# Mutating a minibinder against a STAS/SEC14 domain-containing protein

A tryptophan on one helix is the most distinctive residue at this site on the target, a STAS/SEC14 domain-containing protein from Cytophagales. The binder is an 87-residue miniprotein.

Target sequence: MTCYKNQYVTVEIDSELQALVQTWHGFAKGESYRQAWDESLKIAREHRLTHWLINQSELKGVNYEDWQWVNDNWKPRFEQEITENFTAIVLANNIFDEMAGRITSRKVNGQAQKSATGYFADKKRAEAWLKSLAQPVI

Starting binder: DPNVTDSQLGMKAGDLALFVRDREDGDIVTLTLLLKRSDGTVLKRERMTFPKSDDAAKDRFLDIFEDVVFEYGLEDALEDMVAVQDD

Here is the predicted structure of the unmutated complex.
């Protein structure tokens, strides 16, 4: 179900995954970039979604100042409003996937896990990972 | 040029931003690591160029990347990785 769309992104709910799915492309910037993040947070709250799939395989880049805004303004609001989050990021670059693997394999085990982020070279693997985190709820 | 790919990732924690660029031109890979403060001060810069078949060179760069991440406390910034334009 498509919930938001602009020139850089389609944001939809995948009912099978129970996930918010962002599909990015082009060189994202400006108000449209920032609004996509605000709308995604709104959708995730309204639908109580804890699973996000951020598909960046077609993304060519993001304007630096707008990326800083997401990190400095949007992310604190996300962290206050979303207490449990599992995010799969699709990168079409295998070196970046290997970089993410180095970090995740070295992080300390045993911390209370409220969120986790995974990196994948293709969408199929990202979806399988998100499914592996789902628990049946009656 | 269809034979060139150029991708960049950014990671941010506090006033630190770490950028990694992967430029691939045919069989040649150039990996660049840049750690900056929000005021533009450069704290670390590394650059390696090698053929795609050179797994040892790639692993050396990945070691450098990993060491920088943990030296500067950036391991949780992995959750903020996105493709970015660094200028």
């Amino acid at each position: 179900m498509t919930c938001y769309k602009n020139q850089y992104v389609t944001v939809e709910i995948d009912s099978e995954l129970q996930a918010l799915v962002q599909t990015w492309h082009g060189f994202a910037k400006g108000e449209s970039y920032r609004q996509a993040w605000d709308e995604s947070l709104k959708i995730a709250r309204e639908h109580r979604l804890t699973h996000w799939l951020i598909n960046q395989s077609e993304l060519k880049g993001v304007n630096y100042e707008d990326w800083q805004w997401v990190n400095d303004n949007w992310k604190p609001r996300f962290e206050q409003e979303i207490t449990e989050n599992f995010t799969a990021i699709v990168l079409a670059n295998n070196i970046f996937d290997e970089m993410a693997g180095r970090i995740t394999s070295r992080k300390v085990n045993g911390q209370a896990q409220k969120s986790a982020t995974g990196y994948f070279a293709d969408k199929k693997r990202a979806e399988a990972w998100l499914k592996s985190l789902a628990q049946p709820v009656i | 040029d269809p034979n060139v790919t150029d991708s960049q990732l950014g990671m941010k924690a506090g006033d630190l931003a770490l950028f990694v660029r992967d430029r691939e031109d045919g069989d040649i890979v150039t990996l660049t690591l840049l750690l900056k403060r929000s005021d533009g001060t450069v704290l670390k810069r590394e650059r390696m160029t090698f053929p795609k078949s050179d797994d040892a060179a790639k692993d050396r760069f990945l070691d450098i990347f990993e060491d920088v991440v943990f030296e500067y406390g950036l391991e949780d910034a992995l959750e903020d990785m996105v493709a970015v334009q660094d200028d």

The effects on binding, like the structures behind them, are computed estimates that only experiments could confirm. Each variant is made from, and compared with, the best design so far. Residues belong to the binder unless assigned to the target.

## Leu9 to Asn, Leu62 to Pro

Problem: What follows from replacing leucines in the first strand and the helix?

Solution: The variant is a far poorer predicted binder and cannot be placed reliably. Leu9 originally rests on target Phe96, and Leu62 on target Glu98, Met99 and Arg102. Asparagine probably suits the aromatic surface poorly, while proline may break the helix.

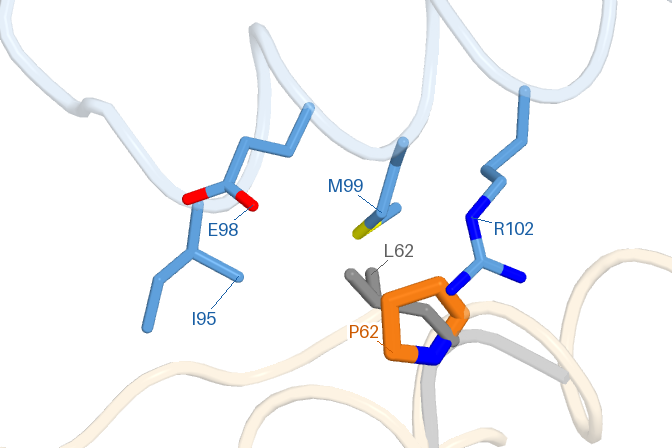
Leu62 to Pro is overlaid on the earlier pose near target Met99 and Arg102, with the old side chain gray, the new orange and target residues blue. Dashes in these pictures mark polar contacts in a single prediction; some don't hold up in repeat predictions, and the text doesn't count them.

## Leu62 to Glu, Phe70 to Arg, Asp76 to Tyr

Problem: How do two new helix charges and a loop tyrosine fare?

Solution: They are predicted to weaken binding greatly, leaving no dependable pose. Charges replace nonpolar groups against target Met99 and Ile103, and Asp76's salt bridge to target Lys107 is forfeited. Any of these could contribute.

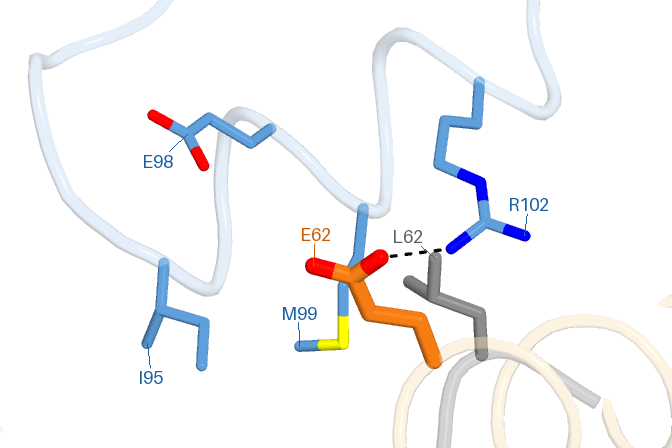
Leu62 to Glu appears beside target Glu98, Met99 and Arg102.

## Glu79 to Met, Ala83 to Glu

Problem: What do these mutations in the C-terminal loop do?

Solution: They give a far better predicted binder, and both carry forward. Glu79 only grazes the target, whereas Met79 nestles against target Leu91, Ala100 and Tyr119 and makes a backbone hydrogen bond to target Gln56. Position 83 trades packing on target Leu59 for backbone pairing with target Val62. Methionine plausibly suits that nonpolar patch, but the pose also shifts, and neither mutation is isolated.

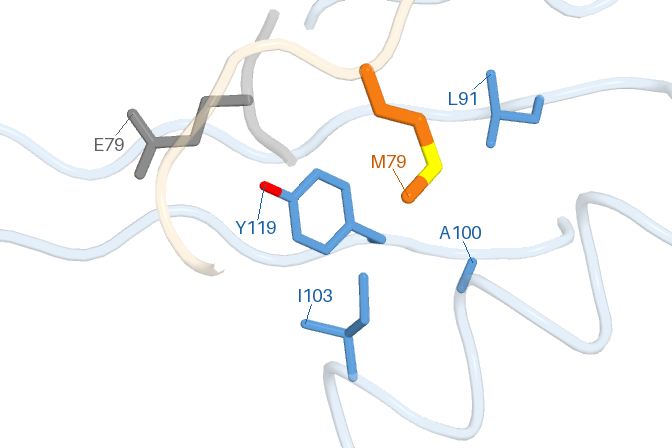
Glu79 to Met is shown near target Leu91, Ala100 and Tyr119, with the old binder overlaid on the new pose.

## Glu66 to Arg, Phe70 to Tyr

Problem: What if the helix takes a reversed charge and an extra hydroxyl?

Solution: The pair is predicted to stabilize the complex and is kept. Tyr70 retains contact with target Ile103 and hydrogen-bonds to the backbone of target Thr104. Arg66 lies against target Arg102 and Ile103 but loses the salt bridges to target Arg102 and Arg106, a cost the new contacts may offset.

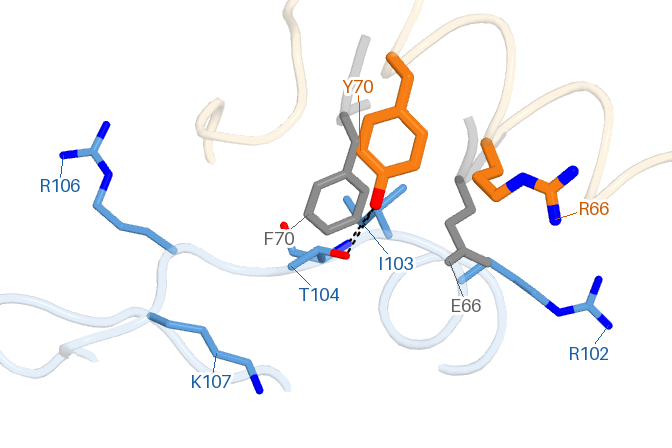
Phe70 to Tyr and Glu66 to Arg appear with target Arg102, Ile103, Thr104 and Arg106.

## Asp22 to Arg, Asp76 to Glu

Problem: What happens when aspartates in the second strand and the loop change?

Solution: Binding is predicted to weaken sharply, and no reliable arrangement emerges. Asp22 hydrogen-bonds to target Asn93 and touches target Phe96, where a long cation may fit badly. Asp76 has little contact to lose.

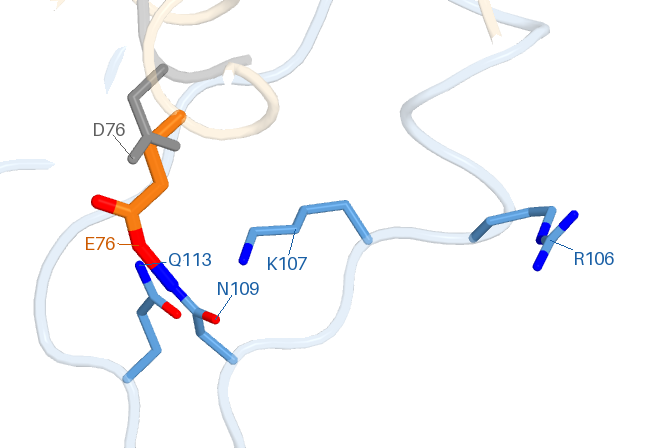
Asp76 to Glu is drawn with target Arg106 and Lys107.

## Met11 to Ala, Lys12 to Arg, Leu62 to Phe

Problem: How do two first-strand mutations combine with an aromatic ring on the helix?

Solution: The result is a much poorer predicted binder. Position 11 stays peripheral, and Arg12 keeps the salt bridge to target Asp72 but leaves target Gln68. Phe62 additionally reaches target Ile95 and Glu98, while Met79 loses packing against target Ala100 and Tyr119. The bulkier ring may displace the binder.

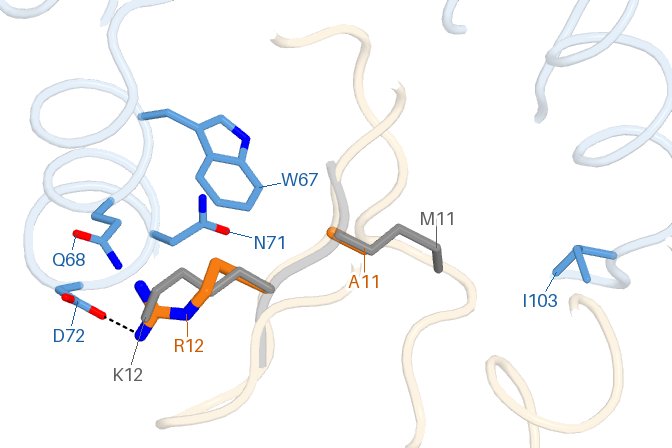
Lys12 to Arg and Met11 to Ala appear near target Trp67, Gln68 and Asp72.

## Asp22 to Arg, Gln85 to Glu

Problem: What does this strand arginine do alongside an acid near the C-terminus?

Solution: The combination is predicted to destabilize the complex severely, leaving its geometry uncertain. Gln85 had rested on target Tyr64. Both Arg22 variants suggest that Asp22's fit beside target Asn93 matters, though neither isolates it.

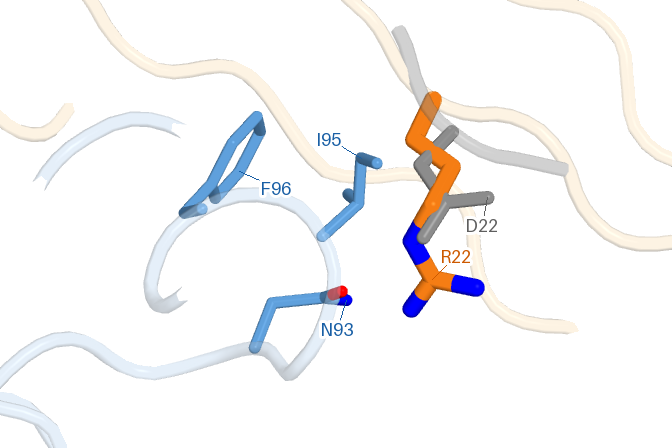
Asp22 to Arg is shown with target Asn93, Ile95 and Phe96.

## Met11 to Ser, Glu24 to Leu, Glu83 to Gly

Problem: What comes of two strand mutations plus a loop glycine?

Solution: This is a far poorer predicted binder, without a trustworthy pose. Met11 and Glu24 are marginal, but Glu83 leans on target Phe27 and pairs with target Val62. Glycine removes that side chain and may loosen the backbone.

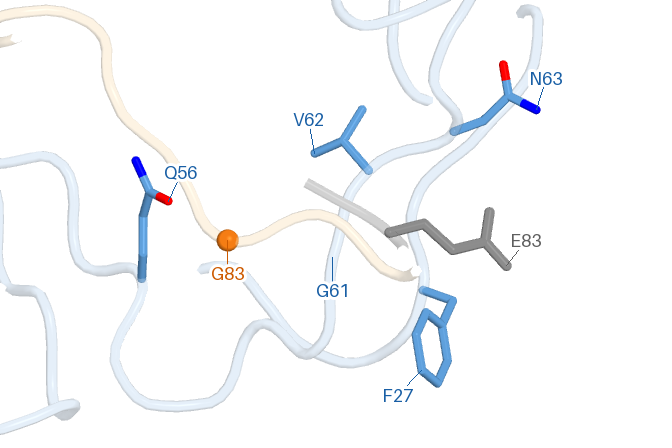
Glu83 to Gly is overlaid on the earlier pose near target Phe27 and Val62.

## Asp76 to Glu, Met81 to Pro

Problem: How does the loop respond to a longer acid and a proline?

Solution: Predicted binding weakens greatly, and the binder's position is unresolved. Met81 contacts target Gln56, Leu59 and Phe96, with backbone hydrogen bonds to target Gln56 and Val62. Proline lacks both methionine's reach and an amide hydrogen, so it probably disrupts this arrangement.

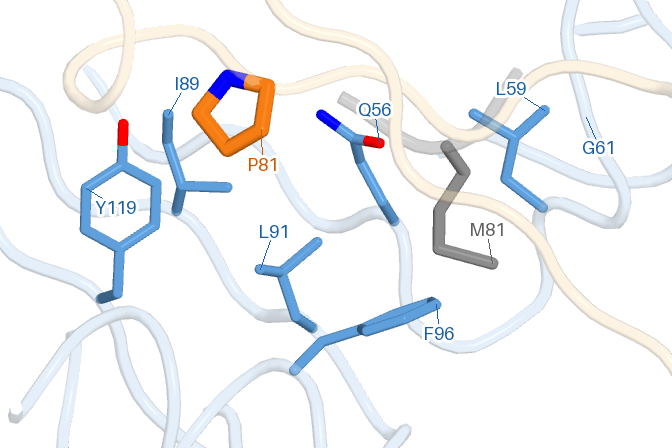
Met81 to Pro is overlaid on the earlier pose among target Gln56, Leu59 and Phe96.

## Met11 to Val, Lys12 to Phe, Glu75 to Val

Problem: What do nonpolar replacements in the first strand and loop bring?

Solution: They are predicted to destabilize the complex greatly, with no convincing placement. Met11 and Glu75 hardly touch the target. Lys12, however, runs along target Trp67 and forms a salt bridge with target Asp72, which phenylalanine cannot reproduce.

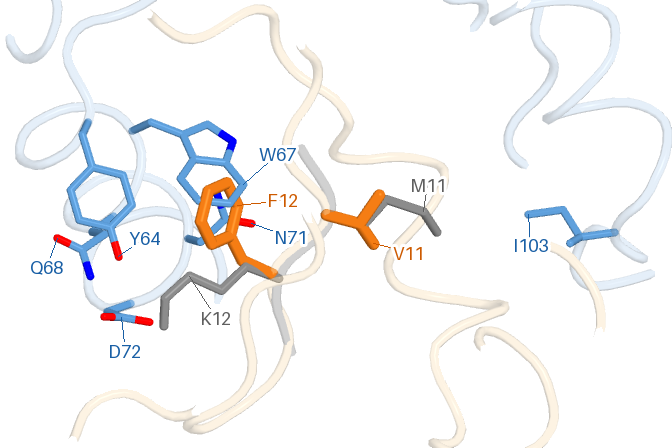
Lys12 to Phe and Met11 to Val are overlaid on the earlier pose near target Trp67 and Asp72.

## Phe19 to Tyr, Asp22 to Thr, Phe65 to Tyr

Problem: What if the second strand and helix acquire hydroxyl groups?

Solution: A much poorer predicted binder results. Tyr19 adds a hydrogen bond to target Tyr64, and Thr22 keeps the one to target Asn93 but leaves target Phe96. Tyr65 loses phenylalanine's hold on target Met99 and Ile103, perhaps because that greasy surface disfavors a hydroxyl.

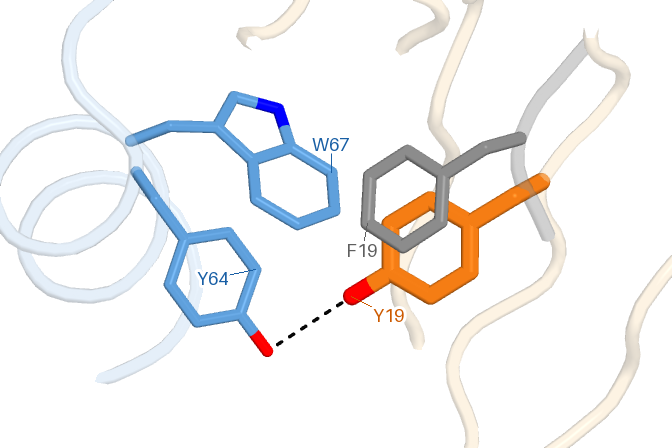
Phe19 to Tyr appears beside target Tyr64 and Trp67.

## Arg66 to Glu, Asp80 to Ile, Gln85 to Glu

Problem: What happens when the helix regains its glutamate and two loop residues change?

Solution: These mutations are predicted to strengthen binding, and all carry forward. Glu66 restores a salt bridge to target Arg102. Ile80 gives up hydrogen bonds to target Gln56 and Trp67 but stays against the tryptophan, whose ring may favor a nonpolar neighbor. Glu85 largely withdraws from target Tyr64. Their individual contributions are unknown.

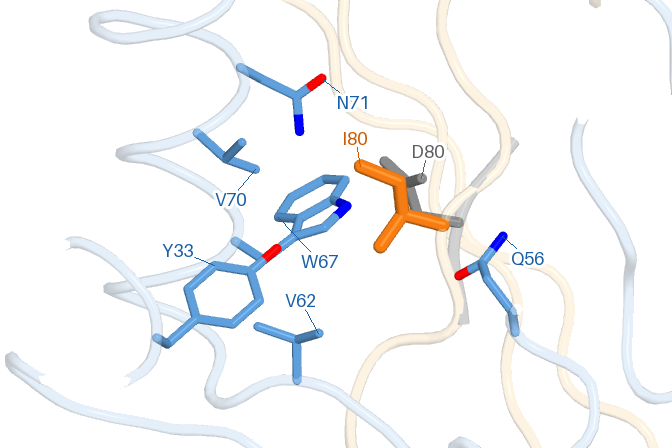
Asp80 to Ile is drawn with target Gln56, Val62 and Trp67.

## Asp22 to Asn, Glu75 to Pro

Problem: What is the effect of removing acids from the second strand and loop?

Solution: The variant is a far poorer predicted binder. Asn22 preserves contact with target Asn93 and Phe96, and position 75 remains peripheral. Met79 loses a backbone hydrogen bond to target Tyr119, but the contacts do not readily explain so large a drop.

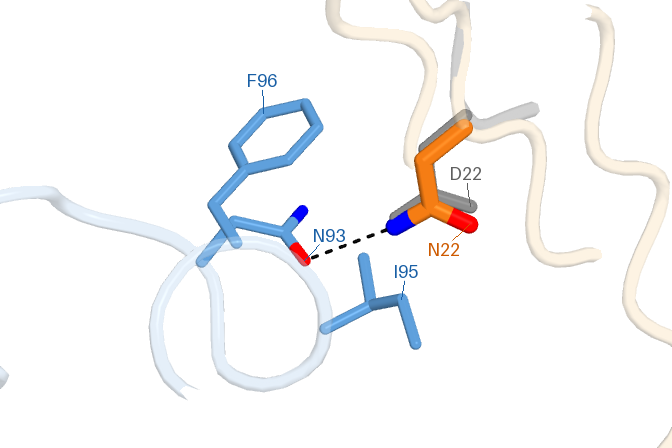
Asp22 to Asn appears with target Asn93, Ile95 and Phe96.

## Glu24 to Phe, Leu78 to Ile, Glu83 to Leu

Problem: How do these hydrophobic choices in the second strand and loop perform?

Solution: They are predicted to weaken binding severely, and no clear pose remains. Glu24 only brushes target Ile95, while Leu78 meets target Lys75 and Glu83 meets target Phe27 and Val62. Disturbing the loop is one possible cause.

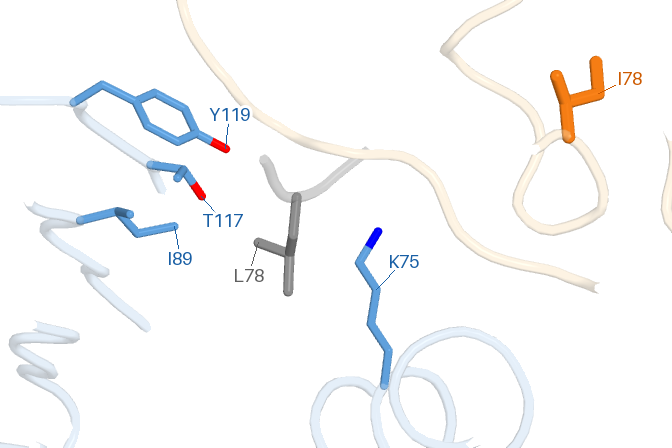
Leu78 to Ile is overlaid on the earlier pose near target Lys75 and Tyr119.

## Phe19 to Leu, Ala77 to Ile

Problem: What if a strand residue shrinks while a loop residue grows?

Solution: The pair is predicted to destabilize the complex greatly. Leu19 still touches target Tyr64 and Trp67, and Ile77 gains a backbone hydrogen bond to target Tyr119, but Asp22 loses its bond to target Asn93. Leucine may match the target's rings less well than phenylalanine.

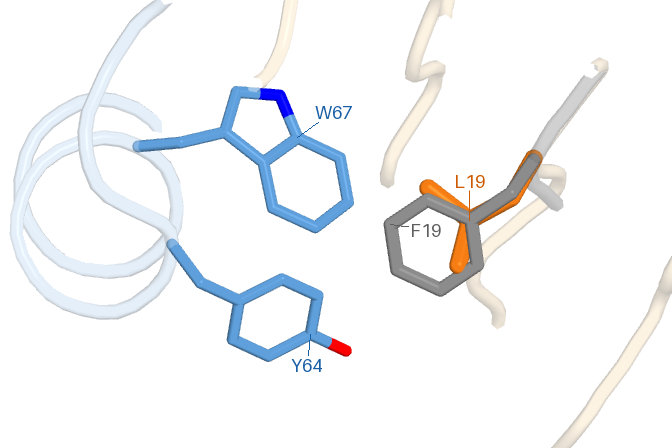
Phe19 to Leu is shown beside target Tyr64 and Trp67.

## Leu78 to Asp, Val82 to Tyr

Problem: What do an acid and an aromatic ring do in the loop?

Solution: They make a much poorer predicted binder, despite Asp78's new salt bridge to target Lys75. Position 82 moves from target Trp67 to target Tyr64, while Met79 and Met81 each lose an interaction with target Gln56. Tyrosine may push the loop out of place.

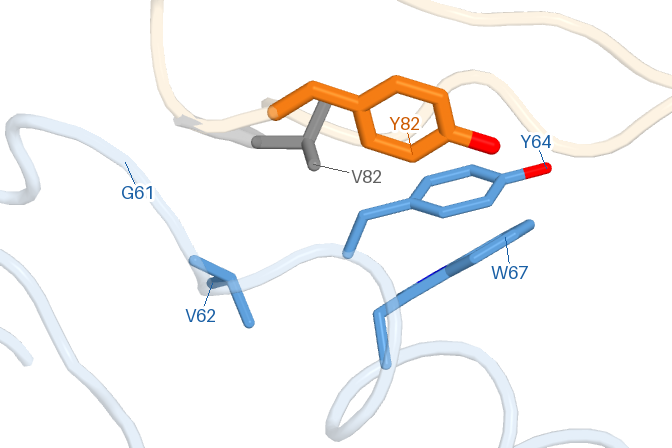
Val82 to Tyr appears with target Val62, Tyr64 and Trp67.

## Met11 to Lys, Glu75 to Asp, Asp76 to Glu

Problem: How does a strand lysine combine with swapped loop acids?

Solution: Binding is predicted to weaken greatly. Positions 11 and 75 stay marginal, and position 76 trades a backbone hydrogen bond with target Lys75 for a salt bridge with target Lys107. Met79 loses interactions with target Leu91 and Tyr119, suggesting a less well seated loop.

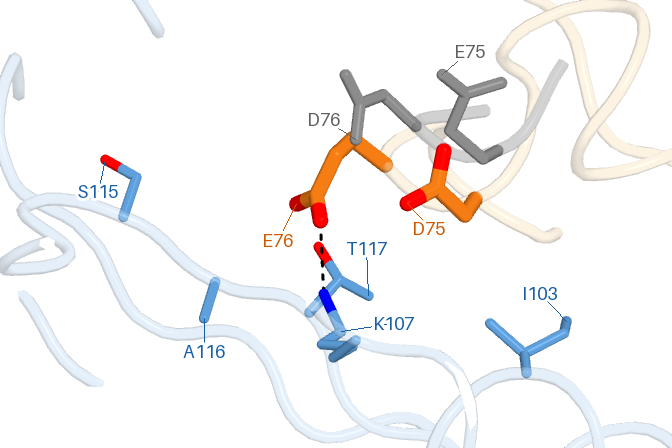
Asp76 to Glu and Glu75 to Asp are drawn near target Ile103 and Lys107.

## Ala17 to Gly, Leu31 to Gly

Problem: What follows from glycines in the second and third strands?

Solution: The variant is a poorer predicted binder. Ala17's contact with target Trp67 and Leu31's with target Ile95 both disappear. Glycine may also make the sheet less stable.

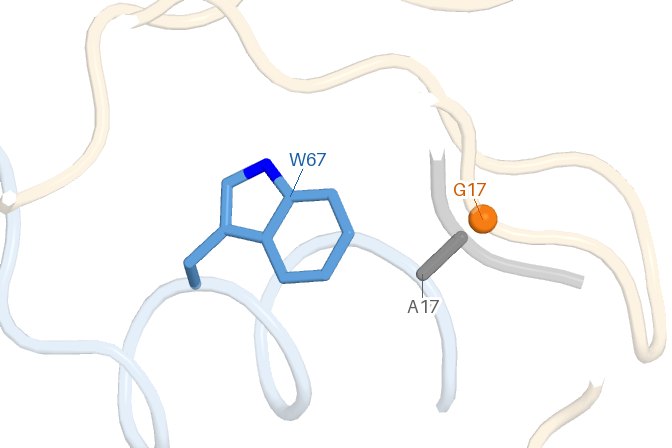
Ala17 to Gly is shown beside target Trp67.

## Phe19 to Tyr, Tyr70 to Trp, Glu75 to Tyr

Problem: What do larger aromatic residues in the strand, helix and loop change?

Solution: They are predicted to destabilize the complex. Tyr19 hydrogen-bonds to target Tyr64, and Trp70 and Tyr75 reach target Lys107. However, Ser7 loses target Asn93, Ala17 loses target Trp67, and Met79 loses target Ala100, which may outweigh the gains.

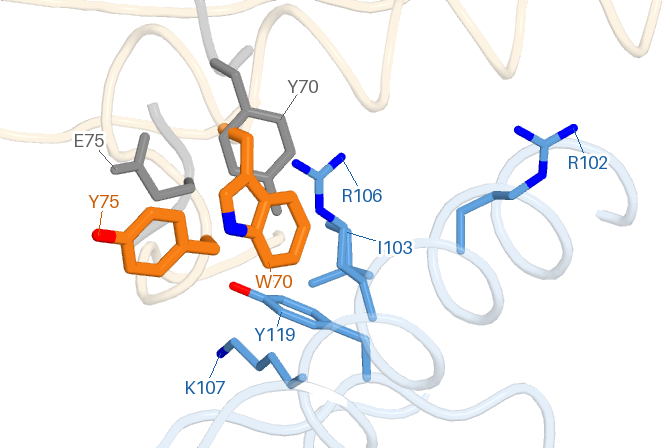
Tyr70 to Trp and Glu75 to Tyr appear with target Ile103, Lys107 and Tyr119.

## What this target wants from a binder

The best design overall, a far better predicted binder than the start, carries Phe70 to Tyr, Glu79 to Met, Asp80 to Ile, Ala83 to Glu and Gln85 to Glu.

Final sequence: DPNVTDSQLGMKAGDLALFVRDREDGDIVTLTLLLKRSDGTVLKRERMTFPKSDDAAKDRFLDIFEDVVYEYGLEDALMIMVEVEDD

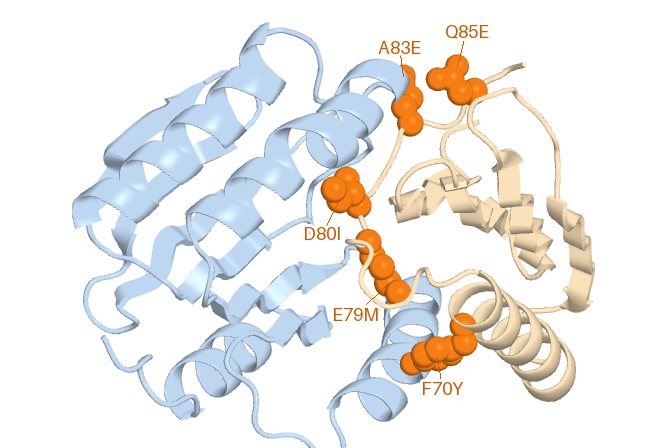
The final complex shows the target in pale blue and the binder in pale orange, with side chains that differ from the start as orange spheres.

Because mutations always come in groups, preferences at single positions are inferences. The predictions favor a closely fitted, largely nonpolar loop: Met79 against target Leu91, Ala100 and Tyr119, Met81 against target Leu59 and Phe96, and Ile80 and Val82 against target Trp67. The backbones of Met81 and Glu83 pair with target Val62.

On the strands, they favor aromatic Phe19 and small Ala17 beside target Trp67, positive Lys12 opposite target Asp72, and Asp22 at target Asn93. On the helix, they favor hydrophobic Leu62 and Phe65 and the ring of Tyr70 over target Met99 and Ile103, with acids at 59, 63 and 66 around target Arg102, although arginine at 66 is tolerated.

The predictions disfavor proline or glycine at contact positions, charge or extra bulk at 62, a large ring at 82, and replacing Asp22. A new salt bridge or hydrogen bond is not expected to help if existing packing is lost in exchange.